# Fitting a helical minibinder to ribosomal protein bS6

An exposed β-sheet poses a mixed chemical problem. Its aromatic and aliphatic side chains invite burial, but they lie among arginines and backbone groups that give up water reluctantly. A partner has to cover the first kind of surface while accommodating the second. Here the sheet and its adjoining loops belong to small ribosomal subunit protein bS6 from a Chloroflexota bacterium, and the partner is an 80-residue helical minibinder.

Target sequence, possibly one domain of the protein: MVVLDPNLDDAAIEAMNTRIQTLVTQRGGTIESVDAWGRRRLAYPIGRFRDGVYVLTRLRLPPGATVEIERALKLTESIIRHLLVRAVGLTPAPAAAASQE

Starting binder: SPELEFIEDFLEMLKNSGSKKLRREAEKFVKEVKGMSELDMLKTYKRFFENLLKKYPNSPIVDDIKLMVDVANIALDKLQ

Backbone model:
Amino acid sequence: MVVLDPNLDDAAIEAMNTRIQTLVTQRGGTIESVDAWGRRRLAYPIGRFRDGVYVLTRLRLPPGATVEIERALKLTESIIRHLLVRAVGLTPAPAAAASQE
Amino acid sequence: SPELEFIEDFLEMLKNSGSKKLRREAEKFVKEVKGMSELDMLKTYKRFFENLLKKYPNSPIVDDIKLMVDVANIALDKLQ
Repeated sequence: MVVLDPNLDDAAIEAMNTRIQTLVTQRGGTIESVDAWGRRRLAYPIGRFRDGVYVLTRLRLPPGATVEIERALKLTESIIRHLLVRAVGLTPAPAAAASQE
Repeated sequence: SPELEFIEDFLEMLKNSGSKKLRREAEKFVKEVKGMSELDMLKTYKRFFENLLKKYPNSPIVDDIKLMVDVANIALDKLQ
């Protein structure tokens, strides 16, 4: 899940989605789906932001790629919040099961 | 719903990699929501996360818990 800067226009949102997908595929991952949940009011403000643009990306990652993806998301200014969560029905490679990924 | 699935995946992650206190809270809570409707589960999850924010305001995962409240609100808006 990523929460984007609410001031991005539709073209900038699409460019960000493409950038995230490229980031994932360059690290041997695959994109299962991209679901735009839309522009929503935050229950708890993030700095100056009172709203965010919510995008759920379902993906598969090889072992060890999660750390690299996390770092790249943290460095991206237009991503005001991110969270990678392991999907129960899409369990990654067994080596990842013993760590927080 | 995809929102509910995301919340439940987060709770599973919390049960496996959270602090002992957070893990215990998550395990107890998952038992409480068994058998509820999706609407009732989402309301209960929202309240659970709001209470966690009050109880553990300095948790390293406080921002992730805040995101769960937002996800629950998105799902509730669709159902109501």

All structures and effects on binding described here are computed predictions, not laboratory measurements.

The binder presents mainly helices 1 and 4. On helix 1, Phe6 lies against target Met1, Leu56, Leu83 and Val85. Helix 4 runs from target Arg81 past Tyr54 to Trp37 and Arg40, alongside the loop bearing Ala43 and Tyr44.

At each step, a script makes substitutions in the reference, meaning the best design so far, and the variant is compared with that reference.

## Step 1: Asp64Asn

Binder Asp64, on helix 4, rests against target Leu83. Converting it to the amide leaves predicted binding essentially unchanged, and the substitution is not kept. Asn64 makes the same contact, which suggests that the charge matters little beside this nonpolar residue. Elsewhere, binder Pro2 parts from target Trp37.

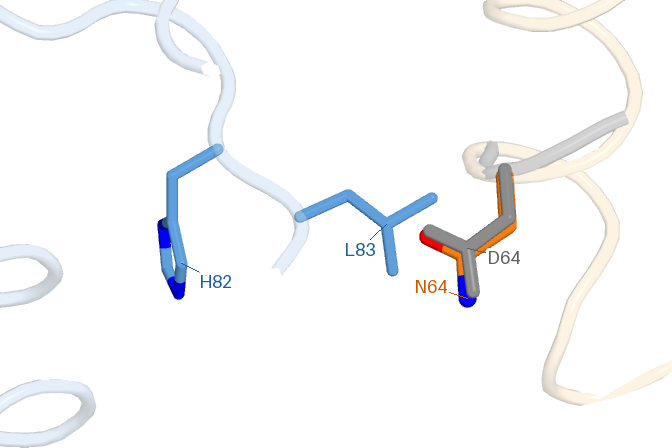
Asp64Asn beside target His82 and Leu83, with the old side chain in gray, the new one in orange and target residues in blue. These views use one predicted model apiece and draw its polar contacts as dashes; the text follows the consensus of the predictions, so the two can differ.

## Step 2: Glu3Phe and Asp64Tyr

Aromatic rings replace binder Glu3, which meets target Trp37 from helix 1, and Asp64, next to target Leu83. The variant underperforms in silico and is dropped. Each ring inherits its predecessor's partner without finding another. Binder Pro2 leaves Trp37, but that was harmless in step 1, so the contacts do not explain the decline.

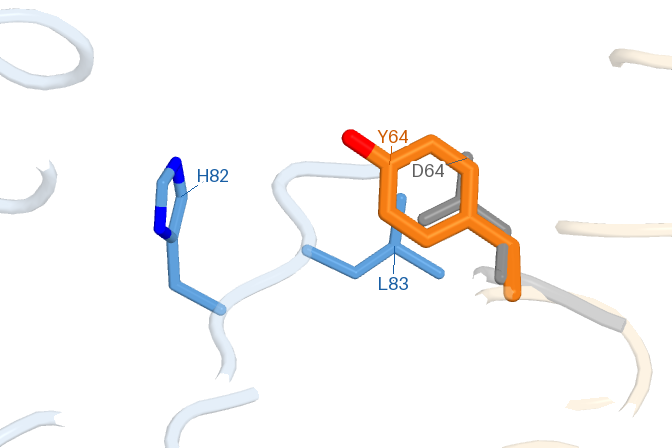
Asp64Tyr with target His82 and Leu83.

## Step 3: Met13Arg and Glu50Gln

Binder Met13, on helix 1, only grazes target Leu83, Leu84 and Val85, while Glu50, on helix 3, brushes target Tyr44. The double substitution is predicted to improve binding and becomes the reference. Arg13 lies along Val85 and hydrogen-bonds to the Leu84 backbone, whereas Gln50 stays peripheral. The closer fit or the more positive charge may help, but the two substitutions cannot be credited separately.

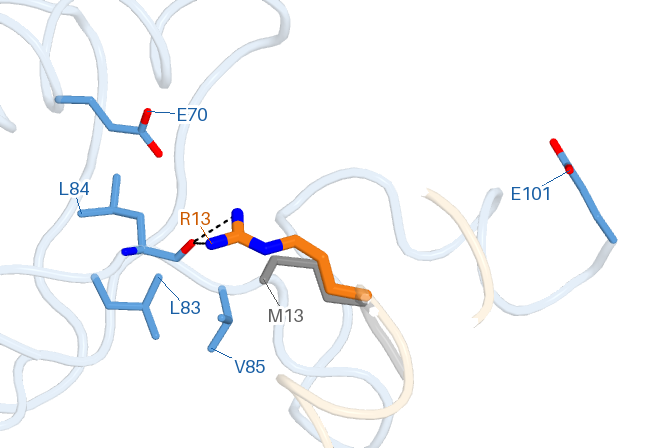
Met13Arg with target Leu83, Leu84, Val85, Glu70 and Glu101.

## Step 4: Arg13His and Asp70Thr

Histidine replaces the arginine beside target Leu84 and Val85. Threonine replaces binder Asp70 on helix 4, which touches target Leu42 and hydrogen-bonds to Tyr54 and the Ala43 backbone. The pair is expected to reduce affinity sharply and is discarded.

His13 scarcely reaches Val85 and has no bond to Leu84. Thr70 keeps the Ala43 bond but loses both the Tyr54 bond and the Leu42 contact. A hydroxyl probably cannot bridge these groups as a carboxylate does, although either substitution could be responsible.

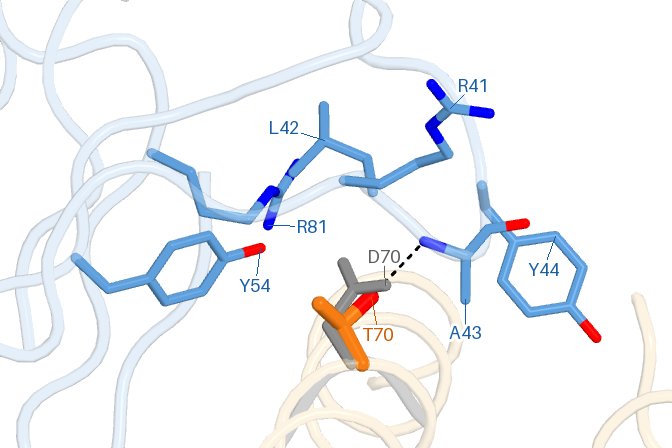
Asp70Thr among target Leu42, Ala43, Tyr44 and Tyr54.

## Step 5: Phe29Val and Lys78Asp

Binder Phe29, on helix 2, has no persistent partner on the target, and Lys78, near the end of helix 4, skims target Arg40. This variant outperforms the reference in silico, and both substitutions are carried forward. Asp78 forms a salt bridge with Arg40, while Val29 remains outside the interface. Turning repulsion into attraction is the likeliest reason, though an effect of Val29 on the fold cannot be excluded.

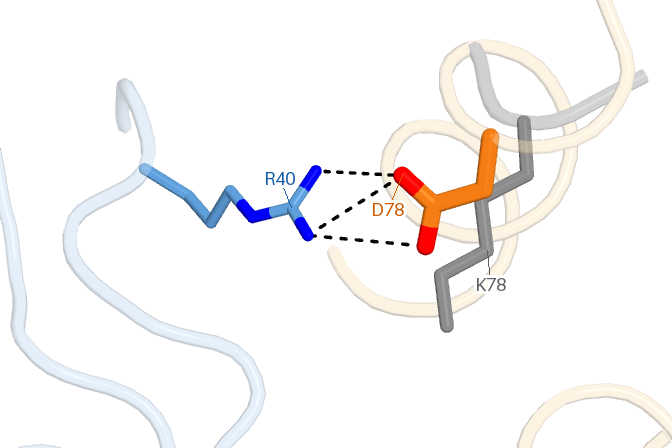
Lys78Asp beside target Arg40.

## Step 6: Glu3Pro

Binder Glu3 leans on target Trp37 from the beginning of helix 1. Proline here is expected to enhance affinity, and it joins the reference. The partner is still Trp37, so the gain may lie in the quality of the contact. A proline ring stacks well on an indole, and a helix's first turn readily accepts its rigid backbone.

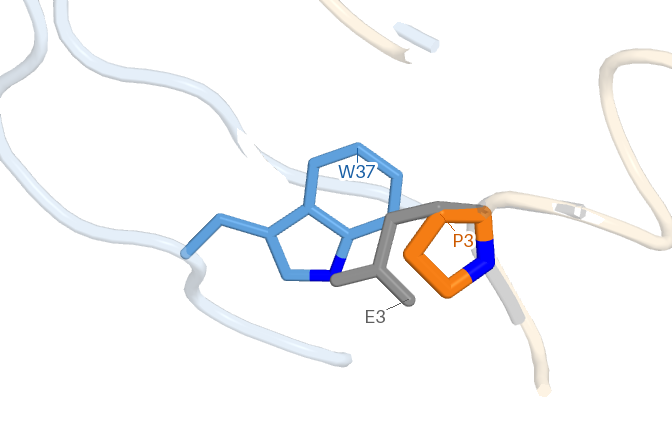
Glu3Pro at target Trp37, with the old binder superimposed on the new pose.

## Step 7: Asp78Gln

A neutral amide replaces binder Asp78, the salt-bridge partner of target Arg40. The change is predicted to impair binding severely, so aspartate stays. Gln78 merely brushes target Trp37, and Arg40 pairs with binder Asp77 instead. The neighbouring acid is apparently a poor stand-in, which points to the placement of the charge and supports a role for Asp78 in the gain at step 5.

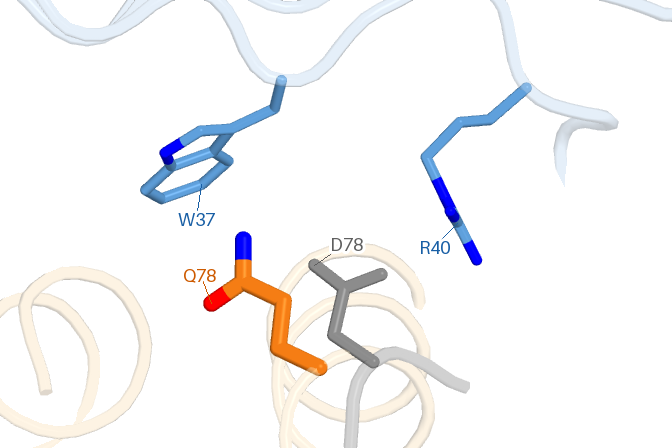
Asp78Gln with target Trp37 and Arg40.

## Step 8: Glu5Ser

Binder Glu5, on helix 1, forms a salt bridge with target Arg58 in the starting design but hardly reaches it in the current reference. With serine, the variant performs comparably in silico and is not adopted. Ser5 has no lasting target contact, so the ion pair seems to contribute little by this stage.

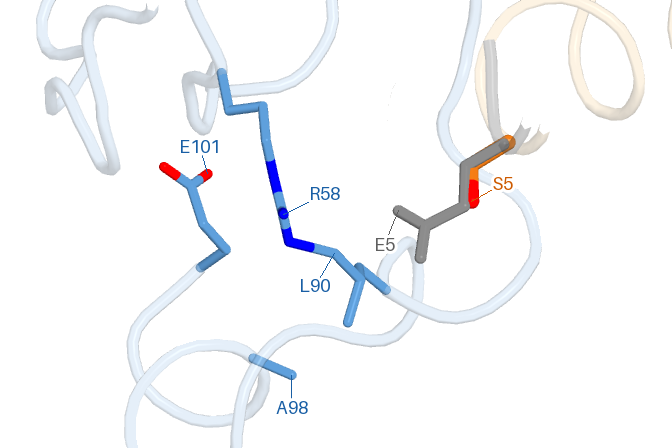
Glu5Ser with target Arg58, Leu90, Ala98 and Glu101.

## Step 9: Ile74Gln

On helix 4, binder Ile74 sits among target Trp37, Arg40 and Tyr54. Glutamine underperforms in silico, and isoleucine is retained. Gln74 still touches Trp37 and gains a hydrogen bond to Arg40, but both it and binder Leu67 lose Tyr54. Arg40 again switches from binder Asp78 to Asp77. The new bond probably fails to repay the loss of isoleucine's particular fit.

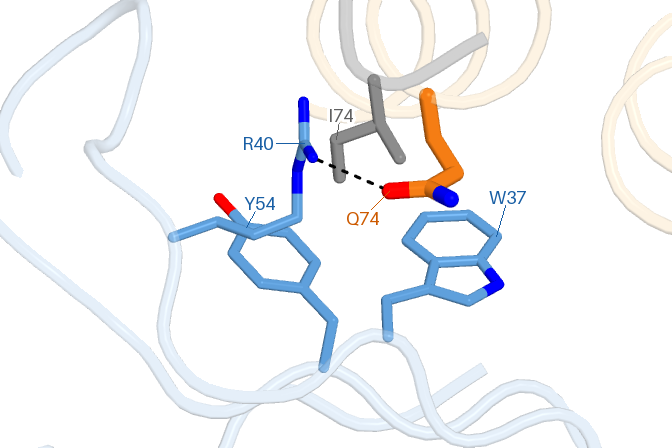
Ile74Gln among target Trp37, Arg40 and Tyr54.

## Step 10: Pro3Phe and Glu5Ala

Binder Pro3 rests on target Trp37, and Glu5 is marginally in touch with target Arg58. Replacing both is expected to reduce affinity greatly, and the reference stands.

Phe3 spreads across target Met1, Trp37 and Leu56, while Ala5 remains marginal. On helix 4, however, Leu67 loses target Tyr54, Val71 loses Trp37, and Asp78 cedes its Arg40 salt bridge to Asp77. Since position 5 tolerates serine, the bulky ring is the likelier cause, perhaps by disturbing how helix 4 sits.

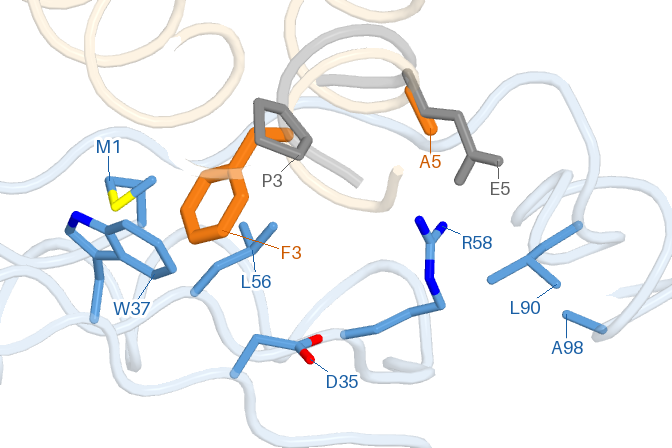
Pro3Phe and Glu5Ala with target Met1, Asp35, Trp37, Leu56 and Arg58.

## Step 11: Pro3Phe and Asp9Val

Phenylalanine again replaces the proline on target Trp37. Valine replaces binder Asp9 on helix 1, which touches target Val85, Arg86 and Ala87 and hydrogen-bonds to the Val88 backbone. In silico, the variant underperforms by a wide margin and is set aside.

Phe3 touches only Trp37. Val9 meets target Val85, Ala87 and Leu90, but its side chain cannot hydrogen-bond, and binder Glu12 also lets go of Val88. A looser hold on this loop may add to any cost of Phe3.

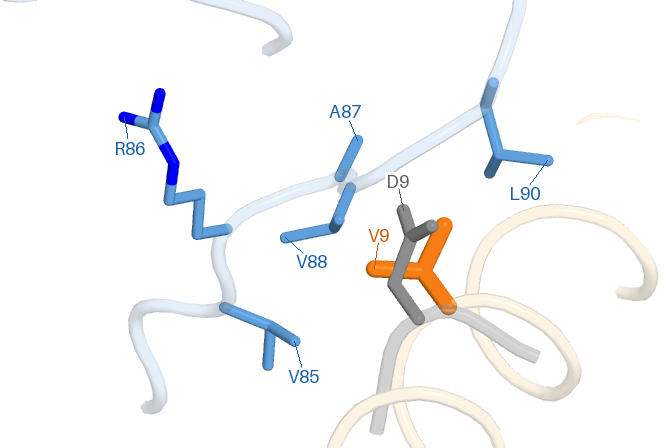
Asp9Val beside target Val85, Arg86, Ala87, Val88 and Leu90.

## Step 12: Asp70Leu and Ile74Val

Binder Asp70 links the target's Ala43 backbone and Tyr54, and Ile74 contacts target Trp37, Arg40 and Tyr54. The substitutions are predicted to impair binding drastically, and neither is kept. No reliable pose emerges, so new contacts cannot be assigned. Leucine would leave the aspartate's polar partners unsatisfied and valine would fill less space, either of which could matter.

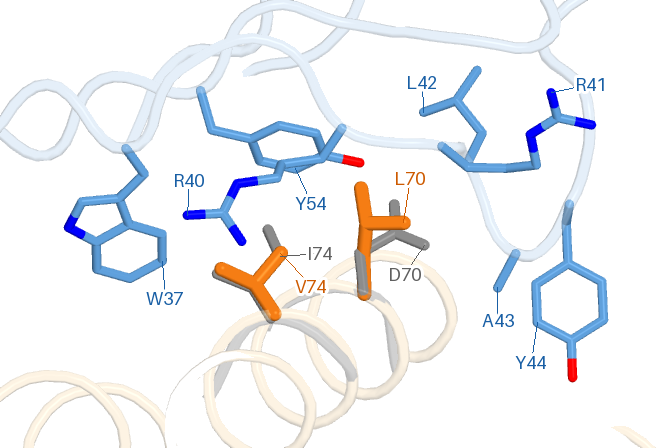
Asp70Leu and Ile74Val, overlaid on the earlier design's pose, near target Trp37, Arg40, Ala43 and Tyr54.

## Step 13: Lys66Phe and Asp70Pro

Binder Lys66 lies against target Tyr44, one helical turn from Asp70 and its bonds to target Ala43 and Tyr54. This variant heavily underperforms in silico and is rejected. Its position on the target is uncertain. Proline removes the carboxylate and, in the middle of a helix, probably distorts the backbone too. The part played by Phe66 is unknown.

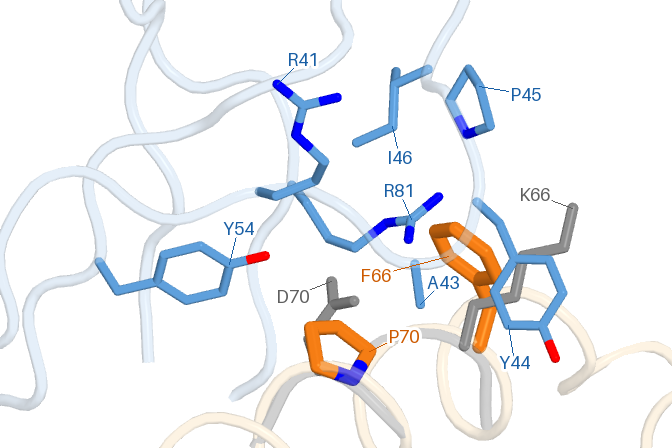
Lys66Phe and Asp70Pro, placed on the earlier design's pose, near target Ala43, Tyr44, Pro45 and Tyr54.

## Step 14: Asp9Glu and Leu67Glu

Binder Asp9 holds the target loop at Val88, and Leu67, on helix 4, nestles among target Met1, Tyr54, Arg81 and Leu83. Glutamate at both sites is expected to reduce affinity, leaving the reference in place.

Glu9 gives up the backbone bond and forms a salt bridge with target Arg58. Glu67 loses Arg81 and Leu83 and hydrogen-bonds to Tyr54, which binder Asp70 releases. Binder Asp63 also trades its Arg81 salt bridge for a backbone hydrogen bond. Partly burying a charge at position 67 is a plausible cost, though it is not isolated here.

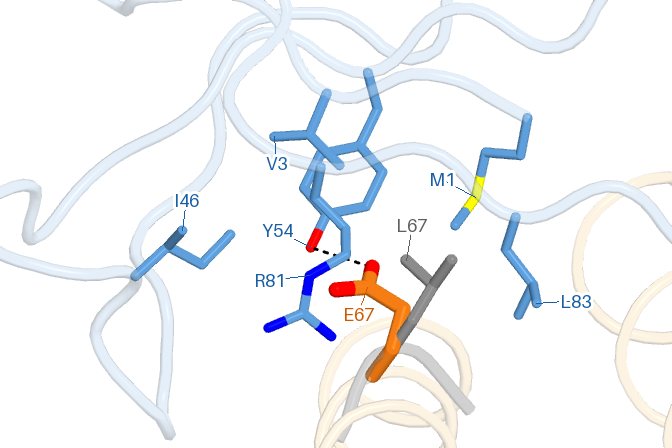
Leu67Glu among target Met1, Tyr54, Arg81 and Leu83.

## Step 15: Arg13Lys

Binder Arg13 touches target Val85 and hydrogen-bonds to the Leu84 backbone. Lysine is predicted to bind about as well, and arginine remains in the reference. Lys13 only skims target Leu83 and Leu84, so the hydrogen bond appears dispensable. The gain in step 3 may owe more to positive charge here, or to Gln50.

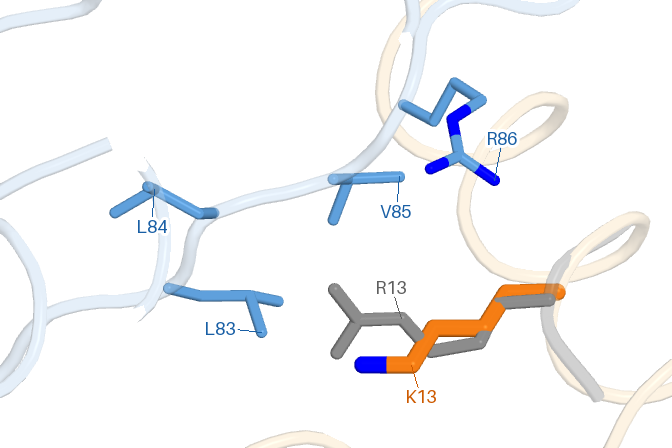
Arg13Lys alongside target Leu83, Leu84, Val85 and Arg86.

## Step 16: Ile74Met

An unbranched hydrophobic side chain replaces binder Ile74 between target Trp37, Arg40 and Tyr54. It is predicted to impair binding strongly and is not kept. Met74 has the same partners, so the contacts alone offer no explanation. Isoleucine's compact, less flexible shape may be what counts, which would also fit the result with glutamine.

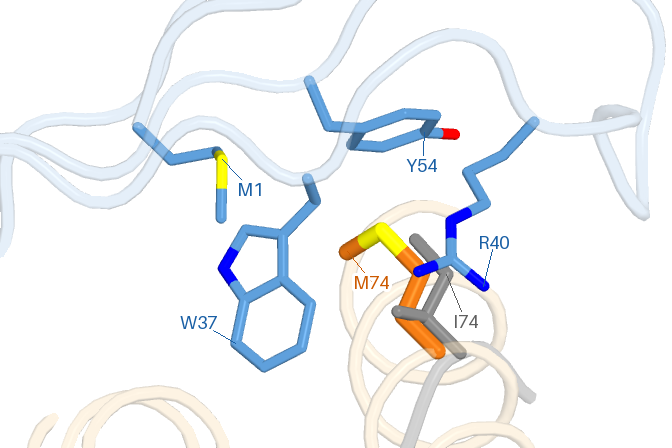
Ile74Met with target Met1, Trp37, Arg40 and Tyr54.

## Step 17: Asp64Phe and Asp70Ile

Nonpolar residues replace binder Asp64, beside target Leu83, and Asp70, bonded to target Ala43 and Tyr54. Affinity is expected to fall steeply, and the reference is unchanged. The variant cannot be placed with confidence. Loss of the Asp70 hydrogen bonds is again a reasonable suspect, although the ring at position 64 may contribute.

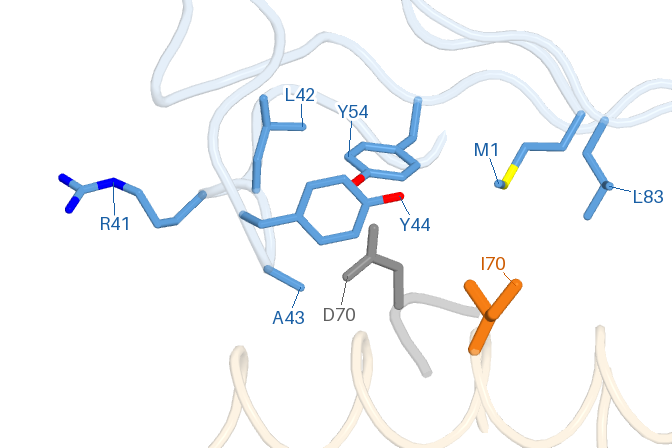
Asp70Ile with target Leu42, Ala43, Tyr44 and Tyr54.

## Step 18: Asp9Ser

Binder Asp9 runs along target Val85, Arg86 and Ala87 and bonds to the Val88 backbone. Serine roughly matches it in silico and is not carried forward. Ser9 loses Arg86 and Ala87 but preserves the Val85 contact and the hydrogen bond. That bond, absent with valine and glutamate, may matter more than the charge.

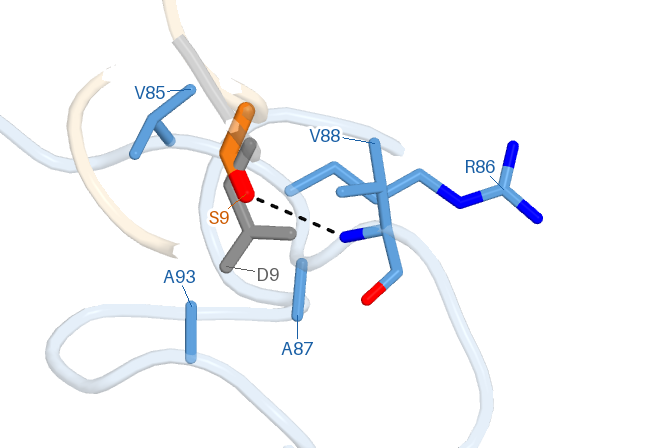
Asp9Ser beside target Val85, Arg86, Ala87 and Val88.

## Step 19: Glu12Ala and Asp70Met

Binder Glu12, on helix 1, touches target Val88, while Asp70 bridges target Ala43 and Tyr54. The double substitution underperforms markedly in silico and is discarded. The prediction settles on no dependable pose. Methionine cannot reproduce the carboxylate's hydrogen bonds, a likely cause in line with the other variants at position 70, but Ala12 may share the responsibility.

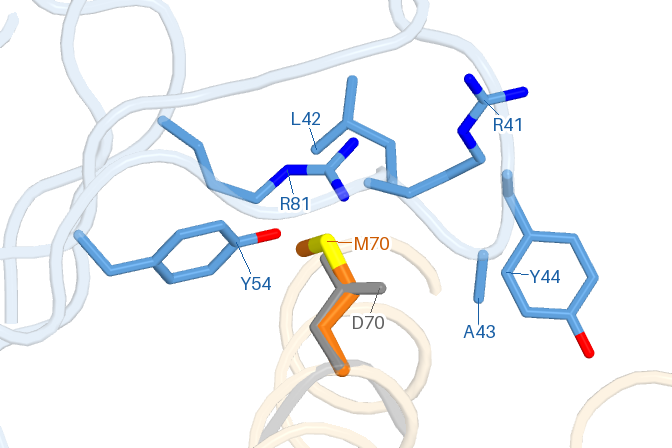
Asp70Met, superimposed on the earlier design's pose, near target Leu42, Ala43, Tyr44 and Tyr54.

## The resulting design

The best design overall is the reference set in step 6, which carries Glu3Pro, Met13Arg, Phe29Val, Glu50Gln and Lys78Asp. It far outperforms the starting binder in silico, and its interface is predicted with confidence.

Final binder: SPPLEFIEDFLERLKNSGSKKLRREAEKVVKEVKGMSELDMLKTYKRFFQNLLKKYPNSPIVDDIKLMVDVANIALDDLQ

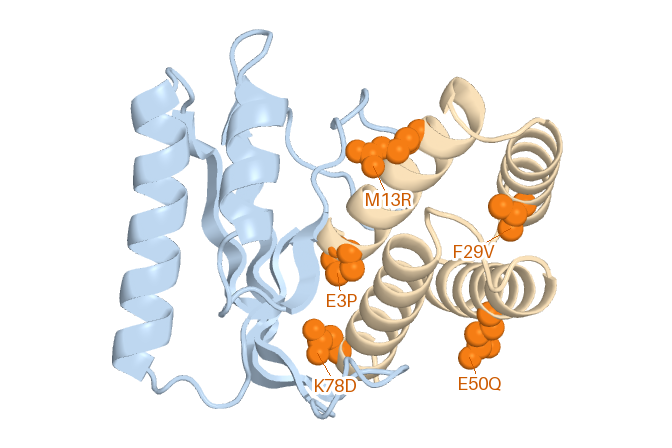
The final complex, with the target in pale blue, the binder in pale orange and side chains that differ from the start as orange spheres.

## What this site asks of a binder

The predictions favor a nonpolar centre flanked by precisely placed polar groups. Binder Phe6, Phe10 and Leu67 cover the sheet around target Leu83, although the phenylalanines are never varied. At target Trp37, compact side chains are favored: proline at binder position 3 and isoleucine at 74, with Val71 alongside.

Among the binder's polar positions, the predictions favor aspartate at 78, paired with target Arg40, and at 70, bridging target Tyr54 and the Ala43 backbone. Every variant lacking Asp70 fares far worse in silico, though each carries a second substitution. Position 9 appears to suit a short hydrogen-bonding residue that reaches the target's Val88 backbone. Position 13 accepts arginine or lysine, and positions 5 and 64 tolerate the neutral polar residues tried.

The same predictions argue against long, flexible side chains at 74 and loss of the acid at 78. On the weaker evidence of paired substitutions, they also disfavor phenylalanine at 3, an acid at 67 and a nonpolar residue at 70. New contacts are best avoided when they come at the expense of helix 4's modelled fit against target Trp37, Arg40 and Tyr54.